# Side-chain swaps in a minibinder against ribosomal RNA small subunit methyltransferase D

The target was ribosomal RNA small subunit methyltransferase D from Gammaproteobacteria.

Target sequence: MSFLRIIGGNWRGRKISFYDRAEVRPSPDRVRETLFNWLQGEIKGARCLELYAGSGILSLEALSRGACHATLVEKSKPVYRYLVSTFRPFAISNYDLICGTAAKFLKTTSSVYDIIFMDPPFHSAELRNILPQLSNLGVIDTNSKIYVENNEPLDLPEGLAVYREGRAGRIYYYLLKPEEIISTHSRD

Starting binder sequence: MKSFSEEVKEMKEKMKNGEASDEELINFLEKVMAEAHLKIFKGIPATKEDIELFKFLKEYYEEIKDNDENEDIKQLVHIAVMVLKSFLEEQQ

Computed backbone of the complex, before any changes:
């Protein structure tokens, strides 16, 4: 009913509670399984960022599969407190929980992230405002991957290319990568 | 040092009488959620006290959800109710 399951890694099968804020009920296990299959060459040792944390399940899955660190950003104080309680039993220290907006966090962080998860509330302007700025904010590099969920097909911003994509019911989801800038040098 | 069971009894009385401060209520609800999550994580079975706490918080939420209470408090109570509901349903 209202719980989520870690699918793979060291905590495979462990459950966390889930409070229902979404109206859509796709199989979240199937989407997460697909995403982390796509990420299997990337996840070990990765520095992860989850900009709209909610339940924290994406970061917990990443950590379970060997990510080195996860930062979770959540603007709602009550949801932030729920996240604190969710992470406590895991007894780990390789994460940070930030109560604040994605925009504010991105302007203040000095870190580069290997994997960014973006699942903002549907119908919000967050994807349109934040996603195009990631390359210019210095928070990704050429090896980074950006996961995006949306309730409609994504208008791909400049500087990012689709690496993988899928659909589950009303959810469109994408794994994006920075566009490679082909530098042609005629000599050494 | 108070046990969690003693703290539940004390806070139920304060909440019934309208005597719990926002800070006390926030701290209590965090502990309720943390205890439930720990039990889920470790596979510890629910007790009658867990069931009674769920019923109490559910009734409390119904009393406050339409009031001019702090919206963060209302949302936190609701989340705690859902965490307990999830814990109890996992026992099925």
């Amino acid at each position: 009913m209202s719980f989520l399951r870690i699918i793979g890694g060291n905590w495979r099968g462990r459950k966390i509670s889930f409070y229902d804020r979404a109206e859509v009920r796709p199989s979240p296990d199937r989407v997460r399984e697909t995403l982390f299959n796509w990420l299997q060459g990337e996840i070990k040792g990765a520095r992860c960022l989850e900009l709209y944390a909610g339940s924290g399940i994406l970061s917990l899955e990443a950590l379970s599969r060997g990510a080195c660190h996860a930062t979770l950003v959540e603007k709602s104080k009550p949801v932030y407190r729920y996240l604190v309680s969710t992470f406590r039993p895991f007894a780990i220290s390789n994460y940070d929980l930030i109560c604040g907006t994605a925009a504010k966090f991105l302007k203040t962080t000095s870190s580069v992230y290997d994997i960014i998860f973006m699942d903002p509330p549907f119908h919000s302007a967050e994807l349109r405002n934040i996603l195009p700025q990631l390359s210019n904010l210095g928070v990704i590099d050429t090896n980074s991957k950006i996961y995006v969920e949306n309730n409609e097909p994504l208008d791909l911003p400049e500087g990012l290319a689709v690496y993988r994509e899928g659909r589950a019911g009303r959810i469109y989801y994408y794994l994006l990568k920075p566009e490679e800038i082909i530098s042609t040098h005629s000599r050494d | 040092m108070k046990s969690f069971s003693e703290e539940v009894k004390e806070m139920k009385e304060k909440m019934k009488n309208g005597e719990a401060s926002d800070e006390e209520l926030i701290n209590f609800l965090e502990k309720v959620m943390a205890e439930a999550h720990l039990k889920i994580f470790k596979g510890i079975p629910a007790t009658k006290e867990d069931i009674e706490l769920f019923k109490f918080l559910k009734e409390y939420y119904e009393e406050i959800k339409d009031n001019d209470e702090n919206e963060d408090i209302k949302q936190l109570v609701h989340i705690a109710v859902m965490v307990l509901k999830s814990f109890l349903e996992e026992q099925q």

All structures and effects here were computed rather than measured, by comparing predicted interfaces.

## Trial 1: Ile26→Val/His37→Glu/Leu38→Glu/Ile40→Ala

These swaps in the binder's helix 2 were predicted to diminish binding sharply against the starting design, which remained the baseline. His37 had hydrogen-bonded to the target's Ser17 and Ser85, while Ile26, Ile40 and, faintly, Leu38 had touched its Arg81, Lys15 and Pro89, respectively. The variant could not be placed reliably. Adding acids while trimming hydrophobic side chains may have spoiled this face.

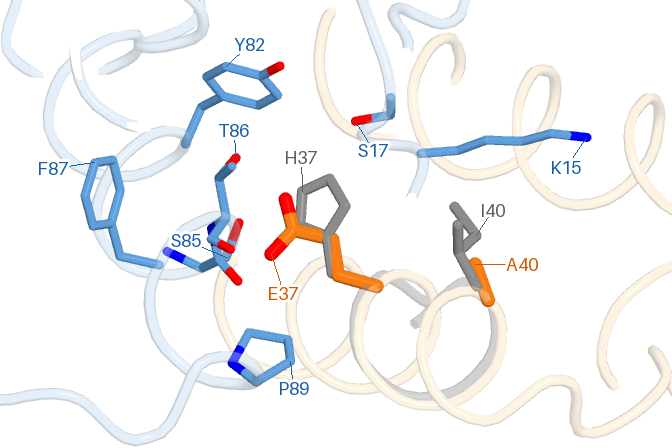
His37→Glu/Ile40→Ala overlaid on the earlier pose, with old side chains gray, new ones orange and target residues, including Lys15, Ser17 and Ser85, blue. Only one of the repeated predictions is pictured each time, with dashes for its possible hydrogen bonds; the description keeps to bonds found in a majority of the models.

## Trial 2: Lys42→Leu

Lys42→Leu, also in helix 2, was predicted to be tolerated, and the baseline stood. Neither side chain made lasting contact with the target, which probably explains why the charge mattered little. The binder's His37 gained a hydrogen bond to the backbone of target Thr86, without evident benefit.

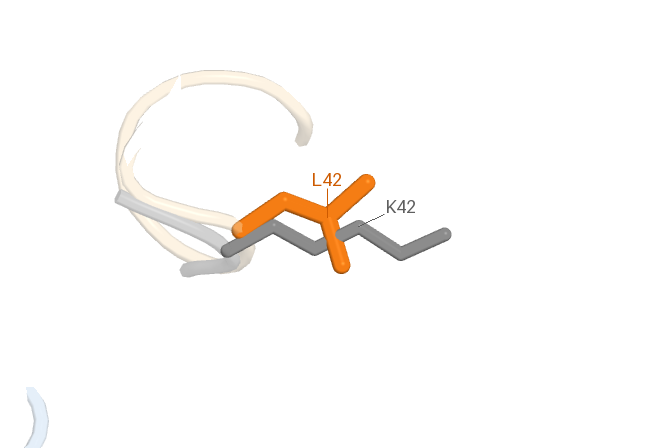
Lys42→Leu, with no target residue near enough to draw.

## Trial 3: Gln75→Trp

With Gln75→Trp in helix 4, predicted binding was essentially unchanged, and the swap was not kept. Glutamine had rested on the target's Pro78, and the broad indole also reached its Tyr19, Arg21 and Val79. Meanwhile, binder Ser86 stopped packing against target Ser2. Covering more surface was not enough in itself.

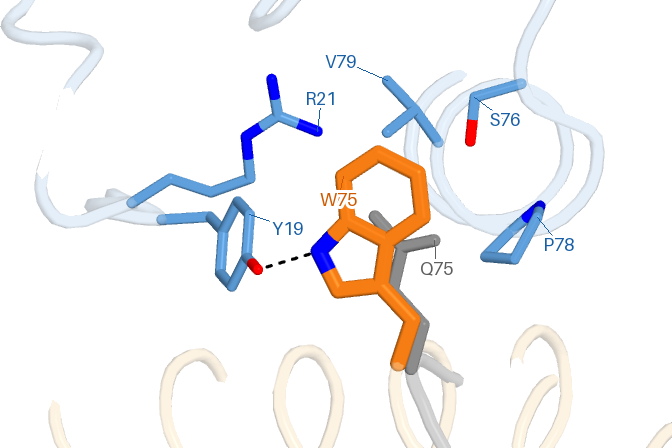
Gln75→Trp beside the target's Tyr19, Arg21, Pro78 and Val79.

## Trial 4: Met82→Ser

Met82→Ser in helix 4 was expected to enhance affinity and entered the baseline. Both residues lay against the target's Tyr19, and binder Met33 gained contact with target Arg81. The shorter side chain may have let the helices settle differently, though the local contacts offered no clear explanation.

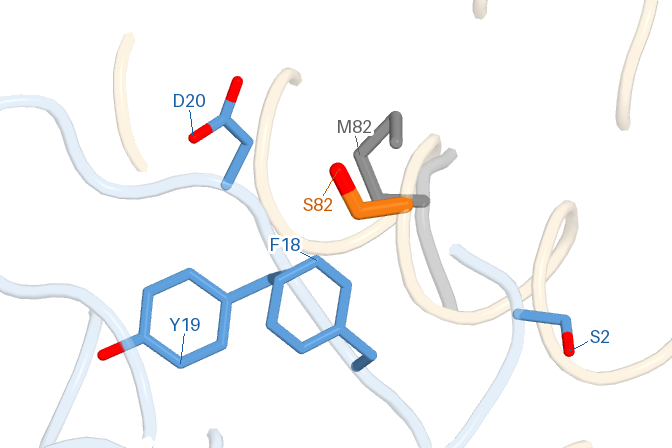
Met82→Ser near the target's Phe18, Tyr19 and Asp20.

## Trial 5: Met33→Glu

Met33→Glu in helix 2 was predicted to be severely damaging and was dropped. Methionine had nestled against the target's Arg81 and Tyr82, whereas the variant had no dependable binding position. An acid beside arginine might look attractive, but burying a carboxylate means stripping away its water. This site probably needed nonpolar packing.

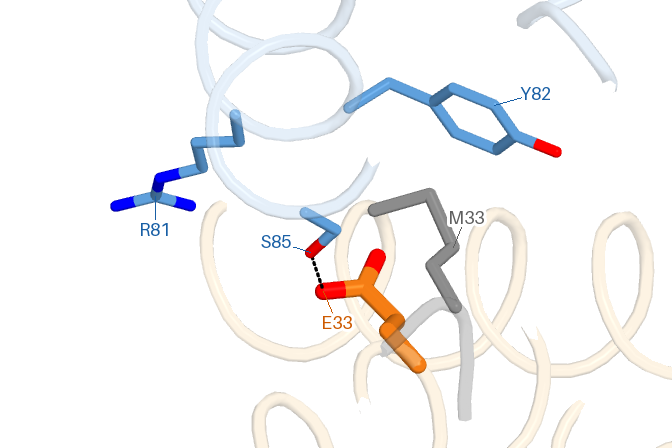
Met33→Glu with the target's Arg81, Tyr82 and Ser85.

## Trial 6: Ile26→Arg/Glu30→Lys/Ser86→Arg/Glu90→Phe

This variant was expected to be a far weaker binder than the baseline and was discarded. Ile26 and Glu30 had both met the target's Arg81, so positive charges there may have repelled it. In helix 4, Ser86 had hydrogen-bonded to the target backbone at Ser2 and Phe18, and Glu90 had formed a salt bridge with target Lys15. No trustworthy arrangement emerged to show what replaced these contacts.

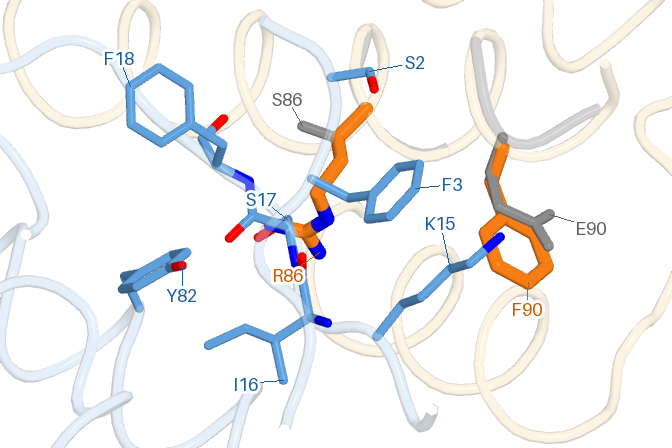
Ser86→Arg/Glu90→Phe overlaid on the earlier pose, near the target's Ser2, Lys15, Ser17 and Phe18.

## Trial 7: Glu30→Asp/Phe41→Ser/Asp72→Gln/Ser86→Ala

Together, these swaps were expected to reduce affinity greatly, so the baseline held. Phe41 in helix 2 had lain against the target's Arg14, Pro89 and Phe90, but serine reached only Pro89. Ala86 lacked the hydroxyl for bonding to the target backbone. Asp30 preserved the salt bridge to target Arg81, while position 72 traded target Pro78 for Lys77. The missing ring and hydroxyl were plausible causes, although neither was isolated.

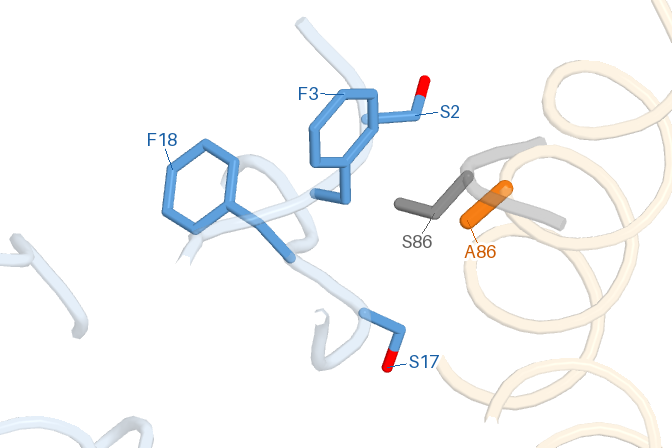
Ser86→Ala among the target's Ser2, Phe3, Ser17 and Phe18.

## Trial 8: Ile40→Met/Lys85→Met/Ser86→Asn/Glu89→Phe

Predicted binding was much weaker with this set, which was not adopted. Met40 gave up the target's Lys15 and only grazed its Ser17, position 89 shifted from target Ser2 to Met1, and Met85 stayed off the interface. Asn86 retained serine's hydrogen bonds and added one to target Ser17, just as binder His37 lost its bond to that residue. Binder Glu30 and Met33 also stopped packing against target Arg81, suggesting that helix 2 had shifted.

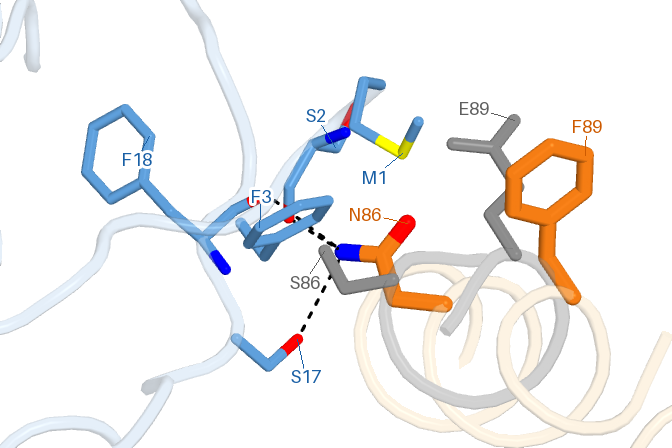
Ser86→Asn/Glu89→Phe near the target's Met1, Ser2, Ser17 and Phe18.

## Trial 9: Phe41→Lys

On its own, Phe41→Lys was predicted to diminish binding drastically, and phenylalanine stayed. Its ring had fitted against the target's Arg14, Pro89 and Phe90, with its backbone hydrogen-bonded to Arg14. With lysine, the binder's placement became uncertain. A flexible, positive side chain was probably a poor substitute for a flat ring beside an arginine and two hydrophobic residues.

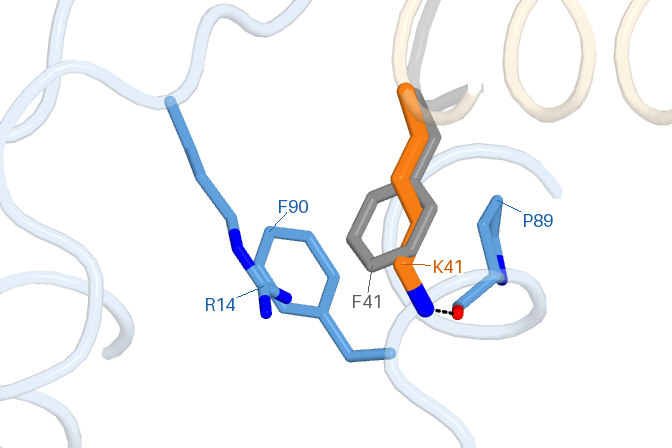
Phe41→Lys with the target's Arg14, Pro89 and Phe90.

## Trial 10: Leu38→Met/Lys85→Ile

This pair was predicted to be tolerated, leaving the baseline as it was. Leu38 had only brushed the target's Pro89, and the longer methionine made fuller contact. Binder position 85 engaged nothing consistently with either residue. Both sites appeared peripheral.

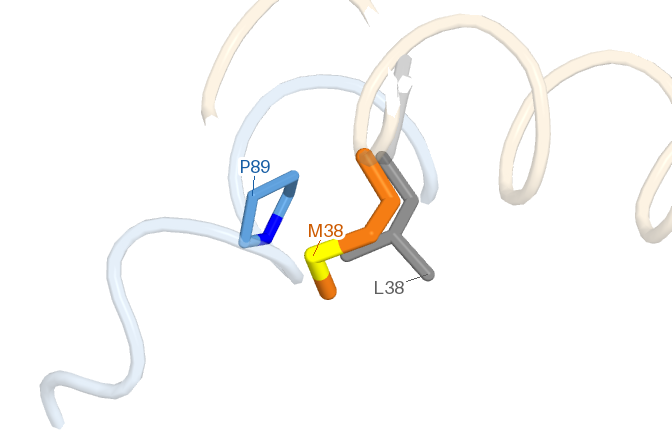
Leu38→Met beside the target's Pro89.

## Trial 11: Val83→Leu/Ser86→Tyr

These helix 4 swaps were expected to reduce affinity and were set aside. Leu83 held on to the target's Tyr82 but lost its Ser17. Tyr86 leaned on target Met1, Phe3 and Ser17, without serine's bonds to the target backbone. Binder His78 gained a hydrogen bond to target Tyr19, while binder Ile40 lost target Lys15. The new contacts apparently did not repay those lost.

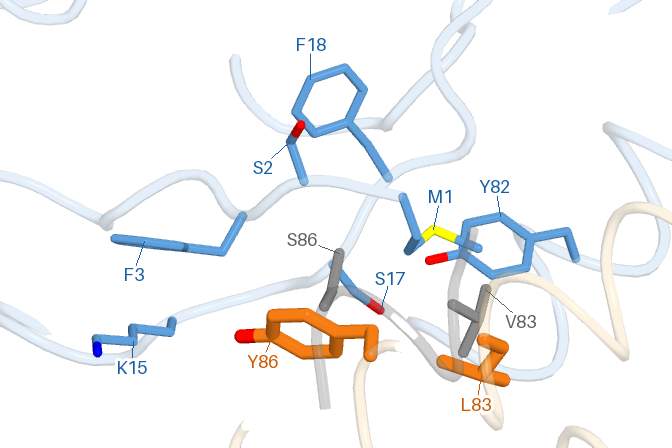
Val83→Leu/Ser86→Tyr near the target's Met1, Phe3, Ser17 and Tyr82.

## Trial 12: Glu30→Ala/Glu89→Ile

Predicted binding stayed about level with these swaps, and neither was carried forward. Ala30 gave up both the packing and the salt bridge with the target's Arg81, while Ile89 touched target Ser2 as glutamate had. The salt bridge seemed dispensable, as charge pairs often are when water competes for them.

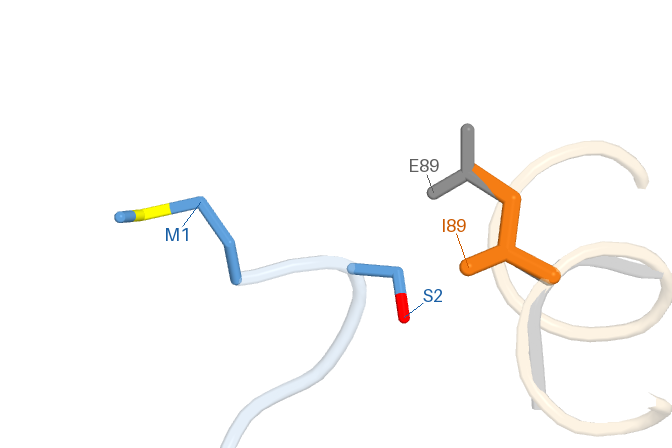
Glu89→Ile beside the target's Met1 and Ser2.

## Trial 13: Glu30→Ala/Ala34→Val/Phe41→Trp/Ser82→Asn

This combination was predicted to be highly damaging and was dropped. Trp41 reproduced phenylalanine's contacts, Asn82 stayed on the target's Tyr19, and Val34 pressed against its Ser85 and Arg88. Ala30 lost target Arg81, but that had been tolerated in the previous trial. The contacts did not explain the result. Tryptophan's bulk or the modest helix-forming tendencies of valine and asparagine may have contributed.

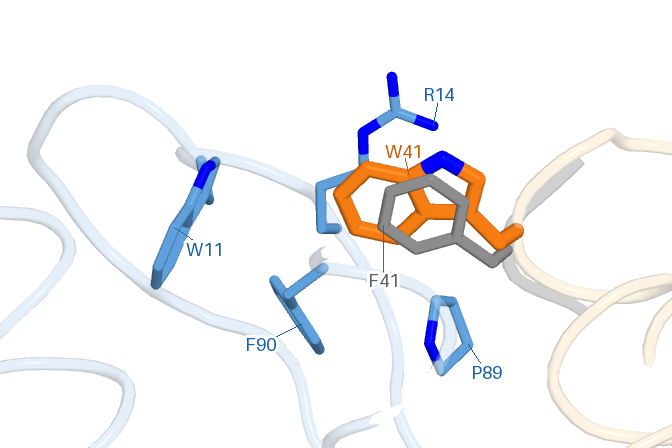
Phe41→Trp among the target's Trp11, Arg14, Pro89 and Phe90.

## Trial 14: Ala34→Met/Glu89→Ala

Ala34→Met/Glu89→Ala was predicted to boost binding and became the baseline. In helix 2, Ala34 had scarcely reached the target's Ser85 and Arg88, whereas methionine settled against both. In helix 4, Ala89 retained only a glancing contact with target Ser2. Methionine plausibly filled a gap along arginine's hydrocarbon stem, although neither swap was tested alone.

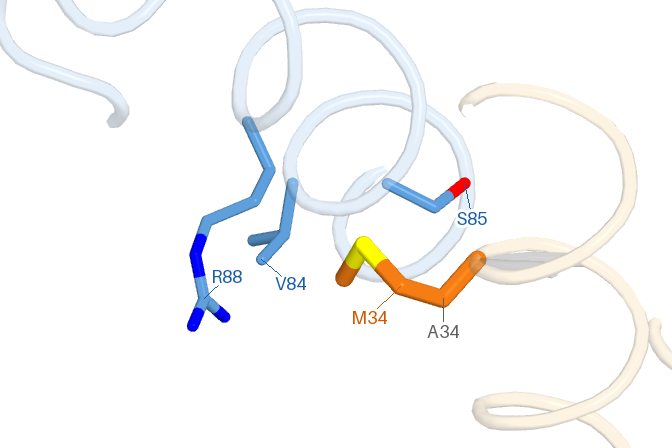
Ala34→Met with the target's Val84, Ser85 and Arg88.

## Trial 15: His37→Asn/Ala89→Glu

These swaps were expected to leave affinity about the same and were not kept. Asn37 preserved hydrogen bonds to the target's Ser17 and Ser85 but shed histidine's packing against its Ser17, Tyr82 and Thr86. The restored Glu89 hydrogen-bonded to target Ser2. Bridging the two serines may have mattered more at position 37 than having a ring.

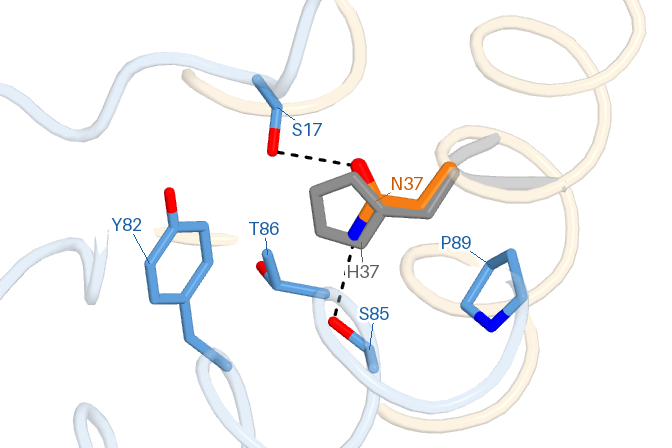
His37→Asn near the target's Ser17, Tyr82, Ser85 and Thr86.

## Trial 16: Glu30→Gln/Met34→Thr/Gln75→Ile/Ser82→Trp

All four together were predicted to be tolerated, and the baseline stood. Gln30 replaced the salt bridge to the target's Arg81 with a hydrogen bond to its backbone. Thr34 kept target Arg88 but lost Ser85, and Ile75 kept target Pro78 but lost a hydrogen bond to Ser76. Trp82 still lay against target Tyr19, arguing against a simple rule that this binder position had to be small.

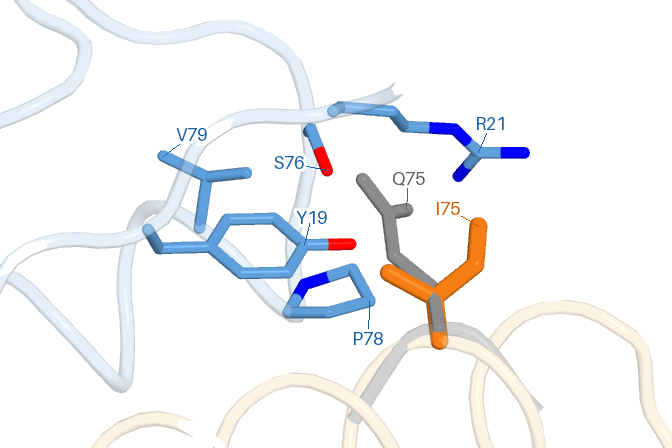
Gln75→Ile beside the target's Tyr19, Ser76 and Pro78.

## Trial 17: His37→Asn/Glu52→Asp/Gln75→Leu/Glu90→Ala

This variant was expected to be a stronger binder and took over as the baseline. Asn37 again bridged the target's Ser17 and Ser85, and binder Ile40 gained contact with that Ser17. Leu75 gave up the hydrogen bond to target Ser76 but offered Pro78 a nonpolar partner. Ala90 exchanged the salt bridge to target Lys15 for a hydrogen bond from its own backbone. Position 52, in helix 3, stayed outside the interface. Leucine and alanine both favor helices, which may have helped, but no single swap could be credited.

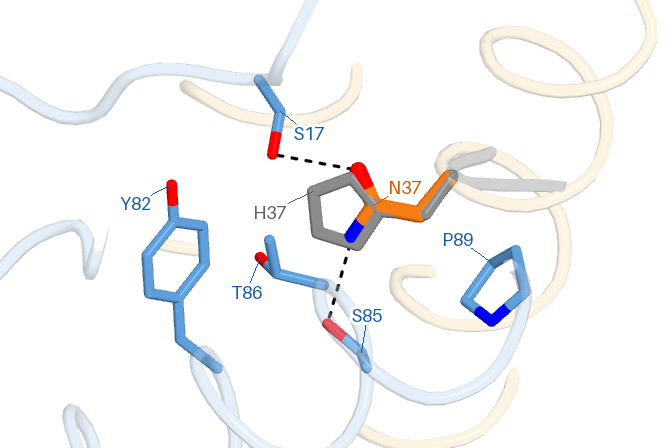
His37→Asn with the target's Ser17, Ser85, Thr86 and Pro89.

## Trial 18: Glu30→Asp/Phe41→Tyr/Ser82→Met/Lys85→His

Predicted binding hardly moved with this set, so it was not adopted. Tyr41 matched phenylalanine's contacts with the target's Arg14, Pro89 and Phe90, probably because their rings are so similar. Asp30 maintained the salt bridge to target Arg81, and His85 skimmed target Ser2 as lysine had. Met82 left target Tyr19 and just reached Phe18, while binder Leu75 picked up Tyr19, perhaps compensating.

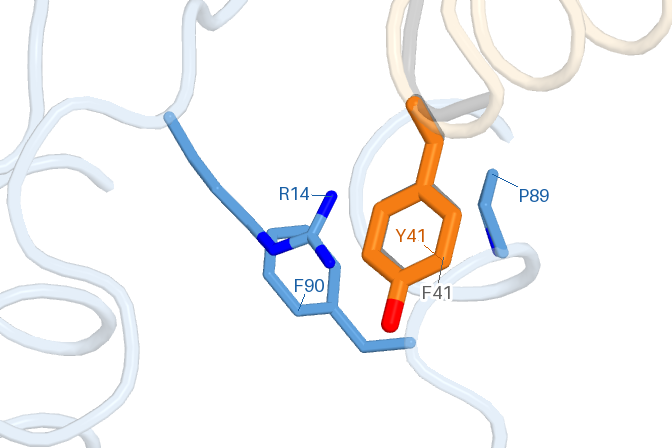
Phe41→Tyr beside the target's Arg14, Pro89 and Phe90.

## The final design

The best design came from trial 17 and carried Ala34→Met/His37→Asn/Glu52→Asp/Gln75→Leu/Met82→Ser/Glu89→Ala/Glu90→Ala. Its predicted binding was far stronger than the starting design's, and its interface was modelled with confidence.

Final sequence: MKSFSEEVKEMKEKMKNGEASDEELINFLEKVMMEANLKIFKGIPATKEDIDLFKFLKEYYEEIKDNDENEDIKLLVHIAVSVLKSFLAAQQ

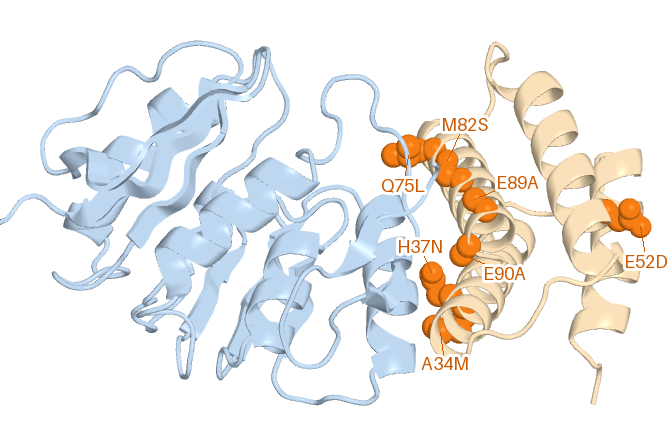
The final complex, with the target pale blue, the binder pale orange and side chains that differ from the start as orange spheres.

## What this target wants

In binder helix 2, the predictions favored methionine at 33 against the target's Arg81 and Tyr82, and probably at 34 against its Ser85 and Arg88. Position 37 suited asparagine or histidine, hydrogen-bonding to target Ser17 and Ser85. Position 41 suited phenylalanine or tyrosine against target Arg14, Pro89 and Phe90.

In helix 4, the favored design covered the target's Pro78 with Leu75, Leu76 and Ile79, and its Tyr82 with Ile79 and Val83, though 76 and 79 were never varied. Binder Ser82 met target Tyr19, and binder Ser86 hydrogen-bonded to the target backbone. The salt bridges from binder positions 30 and 90 appeared optional.

The clearest things to avoid were glutamate at binder position 33 and lysine at 41. Replacing Ser86 also looked risky: every variant that did so had weaker predicted binding, although each carried other swaps too.